User: The surface this nanobody covers is mostly β-strand, with nonpolar side chains flanked by charged ones. It belongs to a DUF2642 domain-containing protein from Aneurinibacillus.

Target: MMQYDKYIGKMIQLTYSDLDGELVCVVGHILYTLKNRAFVFETAEEGRQLIVYNRHVLDIKEVSTPPAFTAPEIAPDNFA

Starting nanobody: DVQLVESGGGLVQAGGSLRLSCAASGFTFSENAMYWGRQAPGKGREWVSGISSDSSTTAYASSVKGRFTISRDNAKNTLYLQMNNLKPEDTALYYCVKPGPISGFYRLRNLTFGYWGQGTQVTVSS

A model of the two together, with the target as the first chain:
């Protein structure tokens, strides 16, 4: 069983470190895994497909309902 | 009832070291990724480091990579940050952060979501 195969078909909240060293947190789902090294992730809002490496994943959680809680404020410099 | 209590801050000379601790309660610590954030005087909050629930993945902001080491002890519900080779620009209030739910997509250059502790002050003199 691949490390993240159990999440296929599930809506998840994913946090990972991207190739530029930025922390990214995003909701979507795993489309398929790539030989236990990476997976292709599709974002929920825009359908954007990303390749995410397993070693960069900090957090992955199944979400069953829309989040009811959001950050209390956004810092001025919270972009890519 | 999430509680995050940071300690271990203080005044240190440039080039020195400090170890921060965060005592966590009110949630299942071992099932959550955890983060350190900081806020320098006159600036917004920014992320410093993150660690996965089982410690298998760590990540660092580019400004601290190679100098700071995040760790955790799930048996003690405690998060740590070892800070070496401290610089005056590391002066900030350092916060322990538990992630919360989000909607959509976030780049987290300045970590602004989740549950934040009260912070512990780190002051690095030149």
């Amino acid at each position: 069983m691949m490390q993240y195969d159990k999440y296929i078909g599930k809506m998840i909240q994913l946090t990972y470190s991207d190739l530029d060293g930025e922390l990214v947190c995003v909701v979507g789902h795993i489309l398929y895994t790539l030989k236990n090294r990476a997976f292709v992730f599709e974002t929920a809002e825009e359908g954007r497909q990303l390749i995410v490496y397993n070693r960069h994943v900090l957090d992955i959680k199944e979400v069953s309902t829309p989040p009811a809680f959001t950050a209390p404020e956004i810092a001025p410099d919270n972009f890519a | 009832d999430v509680q995050l209590v940071e300690s271990g801050g203080g005044l240190v000379q440039a080039g020195g070291s400090l170890r921060l601790s965060c005592a966590a309660s009110g949630f299942t610590f071992s099932e959550n990724a955890m983060y350190w954030g900081r806020q320098a005087p006159g600036k917004g909050r920014e992320w410093v480091s993150g660690i996965s629930s089982d410690s298998s993945t760590t990540a660092y902001a580019s400004s601290v990579k190679g100098r700071f080491t995040i760790s955790r002890d799930n048996a003690k519900n405690t998060l740590y940050l070892q800070m070496n080779n401290l610089k005056p620009e590391d002066t900030a209030l350092y916060y322990c952060v538990k992630p919360g739910p989000i909607s959509g997509f976030y780049r987290l250059r300045n970590l602004t979501f989740g549950y934040w502790g009260q912070g512990t002050q780190v002051t690095v003199s030149s």

How should I read the comparisons?

Expert: Structures and outcomes alike are computed predictions, none confirmed by experiment. Each mutant is compared with the parent sequence, the best design so far. Swaps are always in the nanobody, which is numbered sequentially rather than by an antibody scheme.

User: Take S52G, T57V, A59F and L108Q. The three CDR2 residues all touch target L58, and T57 also bonds to target V57's backbone. In CDR3, L108 pairs its backbone with target L23 and contacts C25.

Expert: The predicted effect is strongly negative, and no reliable pose emerges. Valine lacks threonine's hydroxyl and glutamine is more polar than leucine, but no single swap can be blamed.

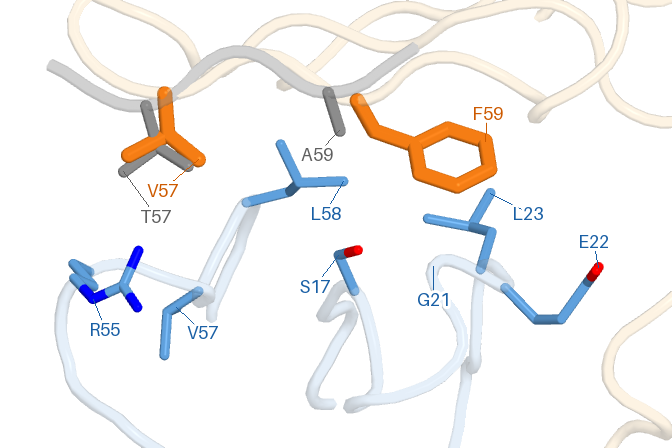
T57V and A59F near target R55, V57 and L58, with old side chains gray, new ones orange and target residues blue. In every panel, a dashed line is a polar contact in that particular model; the description keeps to bonds found in a majority of the models.

User: What about A33Y, G104F, F105W and R109K? A33 in CDR1 touches target D59. In CDR3, G104 pairs with target V27, F105 lies against V24 and V26, and R109 forms a salt bridge with E22.

Expert: This mutant is far inferior by the score, and its placement is uncertain. Three side chains grow at once, so crowding is plausible.

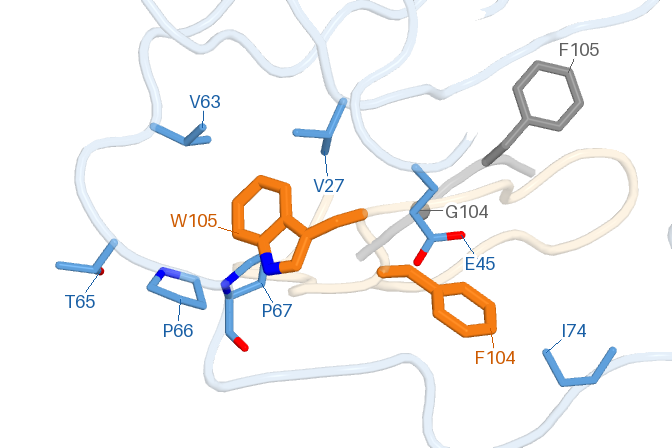
G104F and F105W overlaid on the earlier pose, near target V27, E45 and P67.

User: And G100L with P101T, in CDR3? G100's backbone bonds to target Q13, and P101 rests on target P67.

Expert: The modelled interface deteriorates. Replacing glycine and proline together may change the loop's shape, though there is no dependable pose to check.

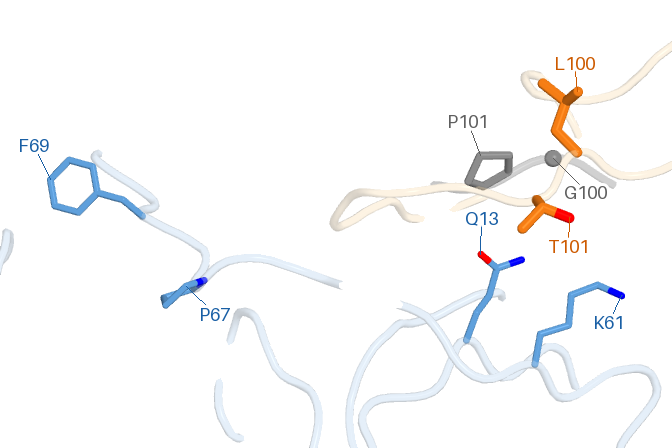
G100L and P101T near target Q13, K61 and P67.

User: Suppose those positions become G100E and P101I, alongside F113G and G114I. F113 contacts target C25, and G114 grazes target P72.

Expert: Together they are predicted to destabilize the complex. The binding geometry is unresolved, so the four contributions cannot be separated.

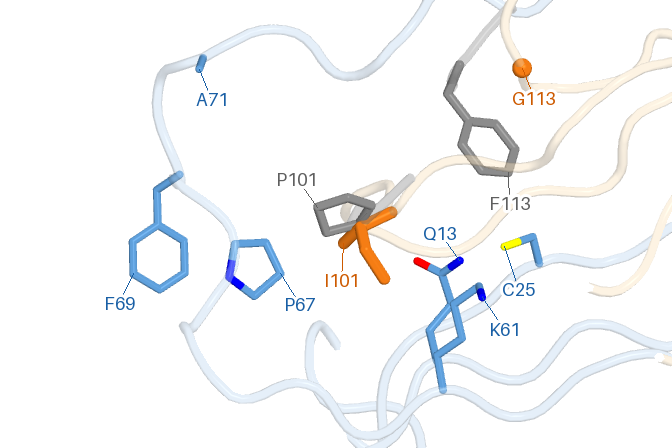
P101I and F113G near target Q13, C25 and P67.

User: How does P101L fare alone, replacing the proline against target P67?

Expert: The modelled interface improves, and this becomes the parent sequence. L101 lies against target Q13 and K61, probably because leucine can reach the nonpolar stems of those side chains. Binder N32 also gains a hydrogen bond to target K61, and binder R45 meets target F79.

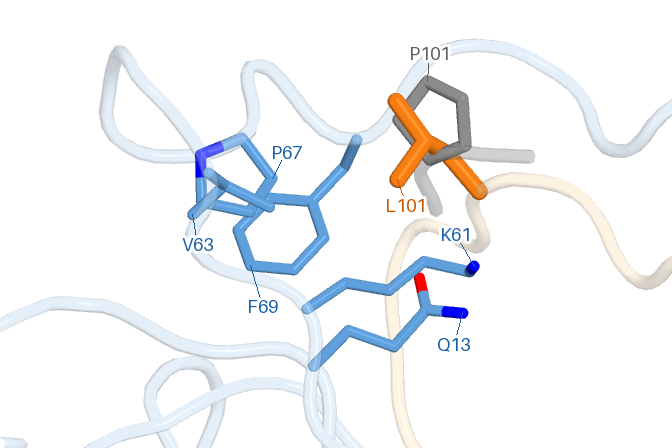
P101L near target Q13, K61 and P67.

User: What does S103L do? This CDR3 serine touches target F69 and bonds to target T70's backbone.

Expert: The score is essentially unchanged, so S103 stays. Leucine loses the bond and only brushes the target's tail, while binder R45 leaves target F79. Those contacts may contribute little.

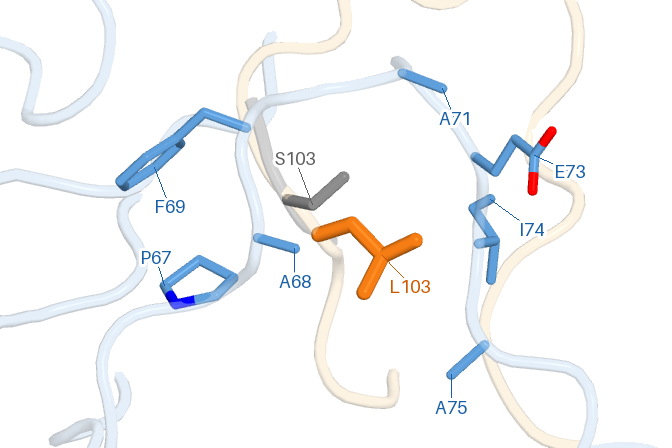
S103L near target P67, F69 and E73.

User: Consider A33Y with L101S. A33 sits on target D59, and L101 on target Q13 and K61.

Expert: The predicted effect is negative. Y33 reaches target T15, L58 and D59, but S101 holds no lasting contact. The nanobody shifts, gaining a salt bridge to target D20 while losing hydrogen bonds to Q13 and K61. Either the tyrosine's bulk or the missing leucine could be responsible.

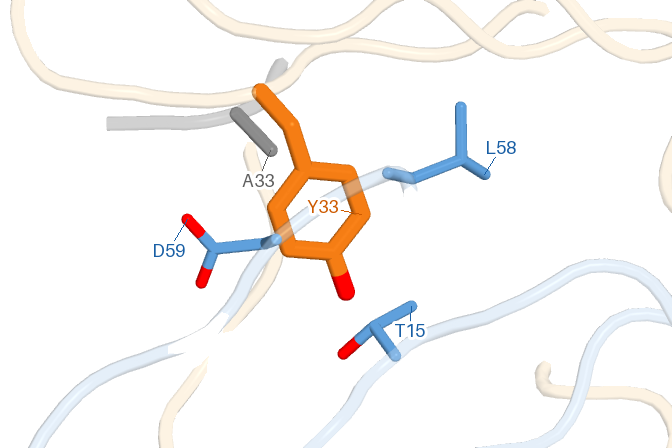
A33Y near target T15, L58 and D59.

User: What about F105Y and F113L? In the parent sequence, F105 only skims target E45, and F113 has no persistent partner.

Expert: The pair is inferior by the score. Y105 settles against target V26 and L113 remains unengaged, which leaves the decline unexplained.

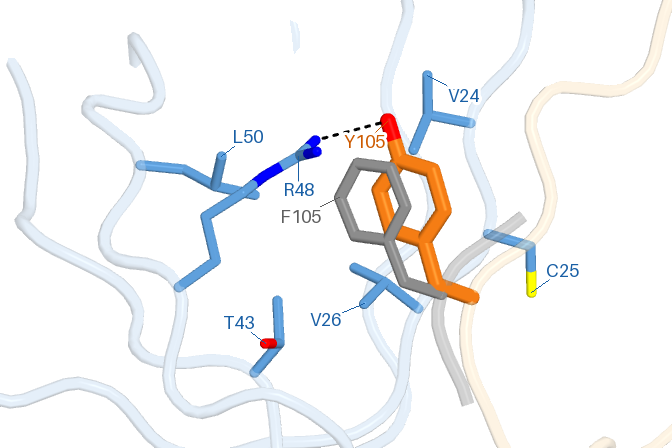
F105Y near target V24, V26 and R48.

User: And T112V, at a CDR3 threonine that grazes target A75 and P76?

Expert: It is predicted to stabilize the complex greatly and joins the parent sequence. V112 itself only brushes target L23, but the pose moves. Binder T57 bonds to target R55's backbone, P99 meets target K61, and N110 meets target E22, while R45 leaves target F79. Exchanging a hydroxyl for a methyl may act indirectly, by favoring a different seating of CDR3.

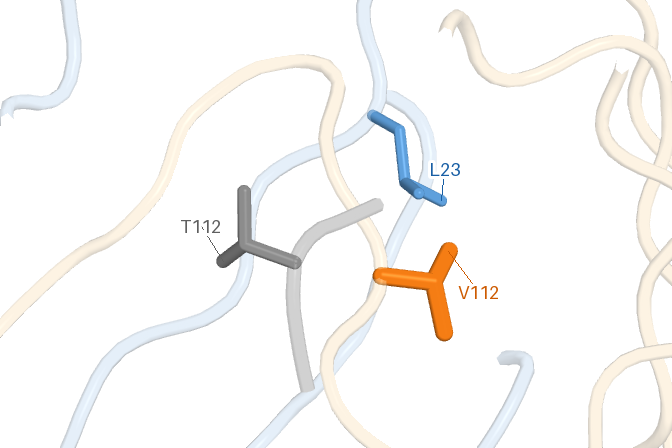
T112V near target L23, with the old binder overlaid on the new pose.

User: How about Y35S with F105W? Y35 in CDR1 rests on target L23, and F105 now lightly touches target V27.

Expert: The modelled interface deteriorates sharply, with no trustworthy pose. Serine would leave target L23 less covered, although tryptophan's bulk could also matter.

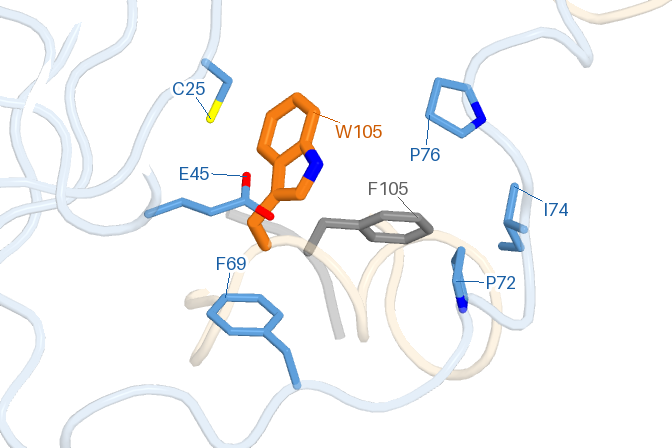
F105W overlaid on the earlier pose, near target E45, F69 and P72.

User: Take N110W and F113Y. N110 contacts target E22 and bonds to target L23's backbone through both its backbone and its side chain. F113 has no regular contact.

Expert: By the score, this is much inferior. W110 still touches target E22 but loses the L23 bonds, and Y113 finds no partner. The pose shifts, breaking binder Y106's pairing with target V27 and R109's salt bridge to target E22. Asparagine's small amide probably helps secure the strand edge in a way tryptophan cannot.

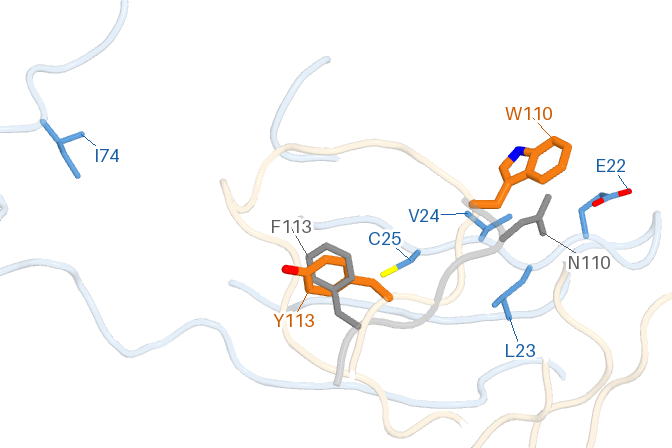
N110W and F113Y near target E22, L23 and C25.

User: What happens with G100E and F105R? G100 bonds through its backbone to target Q13, and F105 brushes target V27.

Expert: The predicted effect is positive, and both enter the parent sequence. E100 keeps the Q13 bond, so that bond does not require glycine. R105 grazes target E73, and binder Y106 gains packing against target V27. A positive charge may suit the acidic tail, but neither swap is isolated.

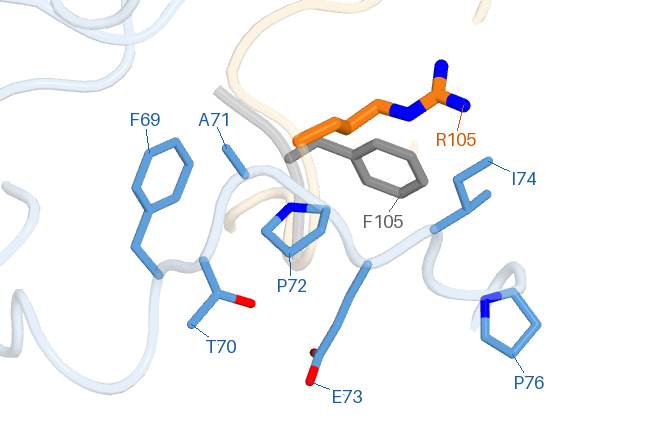
F105R near target F69, P72 and E73.

User: And I51S with V112A? I51 in CDR2 just reaches target L58, and V112 just reaches target L23.

Expert: They are predicted to destabilize the complex severely. S51 still skims target L58, A112 loses its contact, and binder P99 leaves target K61. With so little direct contact at stake, these branched side chains may mainly support the nanobody's own shape.

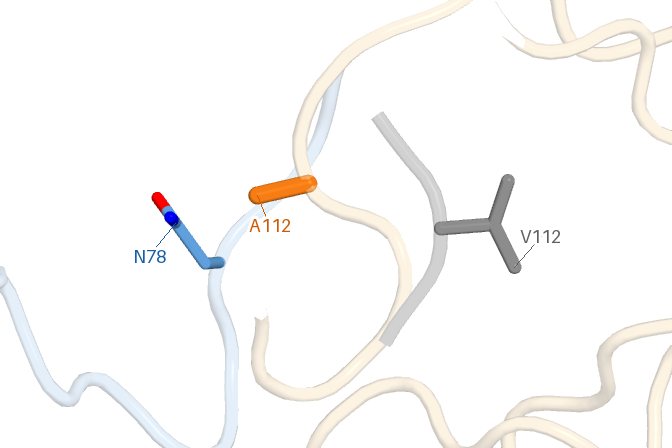
V112A near target N78, with the old binder overlaid on the new pose.

User: Consider P99A with N110W. P99 in CDR3 lies on target K61, while N110 touches target E22 and bonds to L23.

Expert: The modelled interface deteriorates greatly. A99 scarcely reaches target K61, and W110 has no stable contact. In the shifted pose, binder F113 finds target I74, but L101 loses target K61 and I102 loses packing on target Q13 and V27. Both N110W mutants point to a role for asparagine, though each carries another swap.

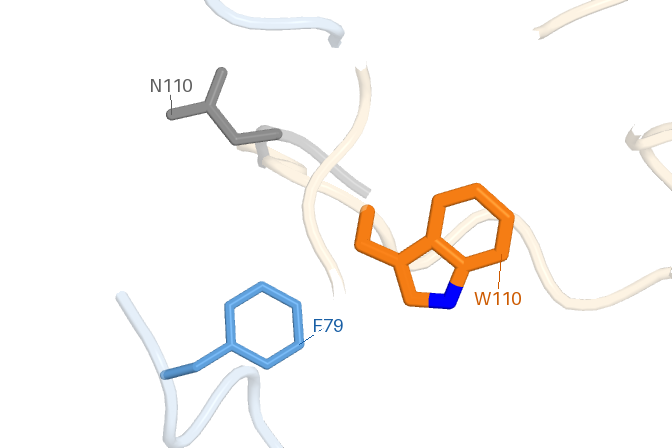
N110W near target F79, with the old binder overlaid on the new pose.

User: What about S56H, at a CDR2 serine with no consistent target contact?

Expert: The predicted effect is neutral, and the parent sequence stands. Histidine finds no partner either, which likely explains the tolerance.

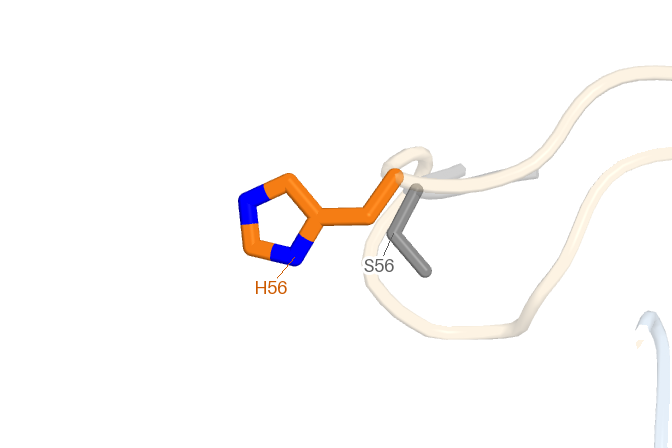
S56H, with no target residue close enough to draw.

User: Suppose S56H comes with T57N, S103K and R107K. T57 contacts target H56, V57 and L58 and bonds to V57's backbone. In CDR3, S103 grazes target A68 and E73, and R107 rests on target V26.

Expert: This mutant is superior by the score, so all four carry forward. N57 bonds to the backbones of target N54 and V57 and touches R55. K103 lies along target T70 and A71, K107 keeps the V26 contact, and binder Y35 gains target L58. H56 remains unengaged. The amide's bonding and the longer reach at 103 are plausible contributors, though neither is isolated.

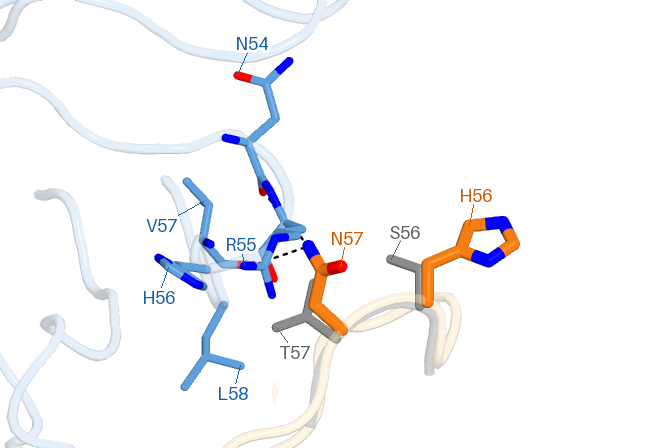
T57N and S56H near target N54, R55 and V57.

User: How does S52F fare, at the serine against target L58?

Expert: Its predicted effect is heavily negative. F52 contacts target L58 and D59, but binder P99 loses target K61. The ring probably takes up too much room and disturbs the neighboring fit.

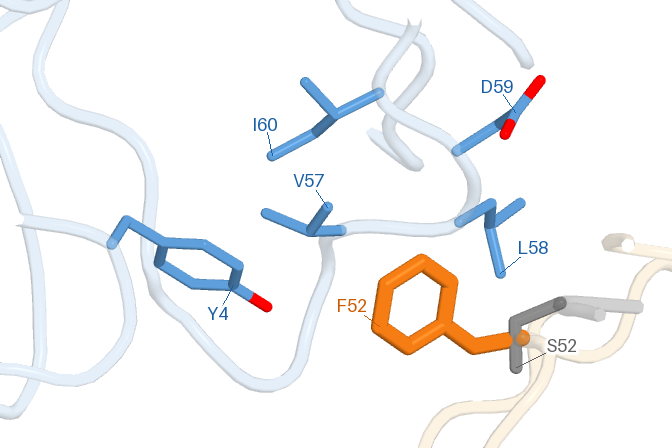
S52F near target V57, L58 and D59.

User: And I102V with K103S? I102 bonds through its backbone to target Q13 and contacts Q13, C25 and V27. K103 lies along target T70 and A71.

Expert: The modelled interface deteriorates. V102 keeps the bond but trades the strand packing for target F69, and S103 only skims target F69 and A71. Shortening both side chains likely loosens the fit, with the share of each unknown.

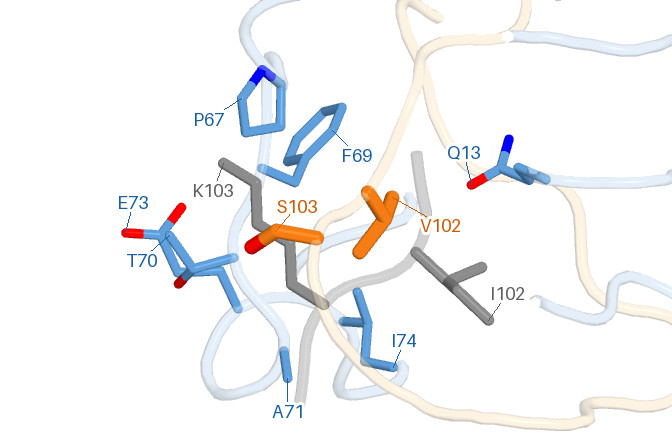
I102V and K103S near target Q13, F69 and T70.

User: Which design comes out best overall?

Expert: The one carrying S56H, T57N, G100E, P101L, S103K, F105R, R107K and T112V. It is far superior to the start by the score, and its interface is predicted with confidence.

Final nanobody: DVQLVESGGGLVQAGGSLRLSCAASGFTFSENAMYWGRQAPGKGREWVSGISSDSHNTAYASSVKGRFTISRDNAKNTLYLQMNNLKPEDTALYYCVKPELIKGRYKLRNLVFGYWGQGTQVTVSS

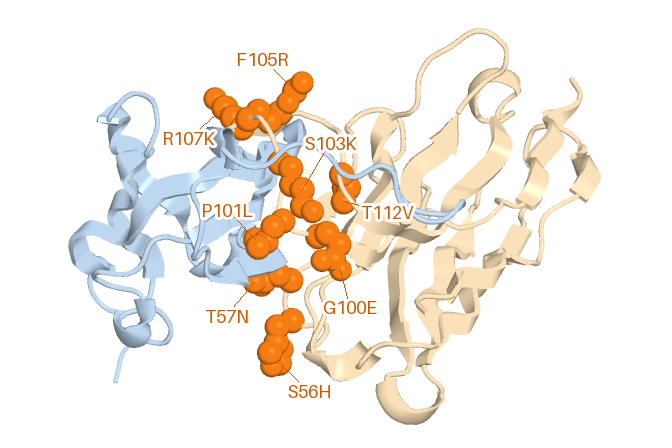
The whole final complex, with the target pale blue, the binder pale orange and side chains that differ from the start as orange spheres.

User: So what does this target want from a binder?

Expert: The predictions favor a CDR3 that pairs with the target's strand edge. Binder Y106, L108 and N110 make backbone bonds to target V27, C25 and L23, a pairing that has slid two binder residues from the start. Beside it, asparagine at 110 adds a side-chain bond, and arginine at 109 meets target D18 and E22.

They also favor nonpolar side chains at binder 99, 101 and 102, with proline, leucine and isoleucine together covering target K61, Q13, C25 and V27. Valine is preferred at 112 despite its slight contact. Binder Y35 and W47 supply aromatic cover for target L23, small residues at 52 and 59 fit against target L58, and a polar residue at 57 bonds to the target backbone.

The clearest thing to avoid is a bulky ring at binder 52. Tryptophan at 105 or 110, tyrosine at 33, and smaller side chains at 35, 51, 102 or 112 also look unfavorable, although that evidence comes only from combined swaps.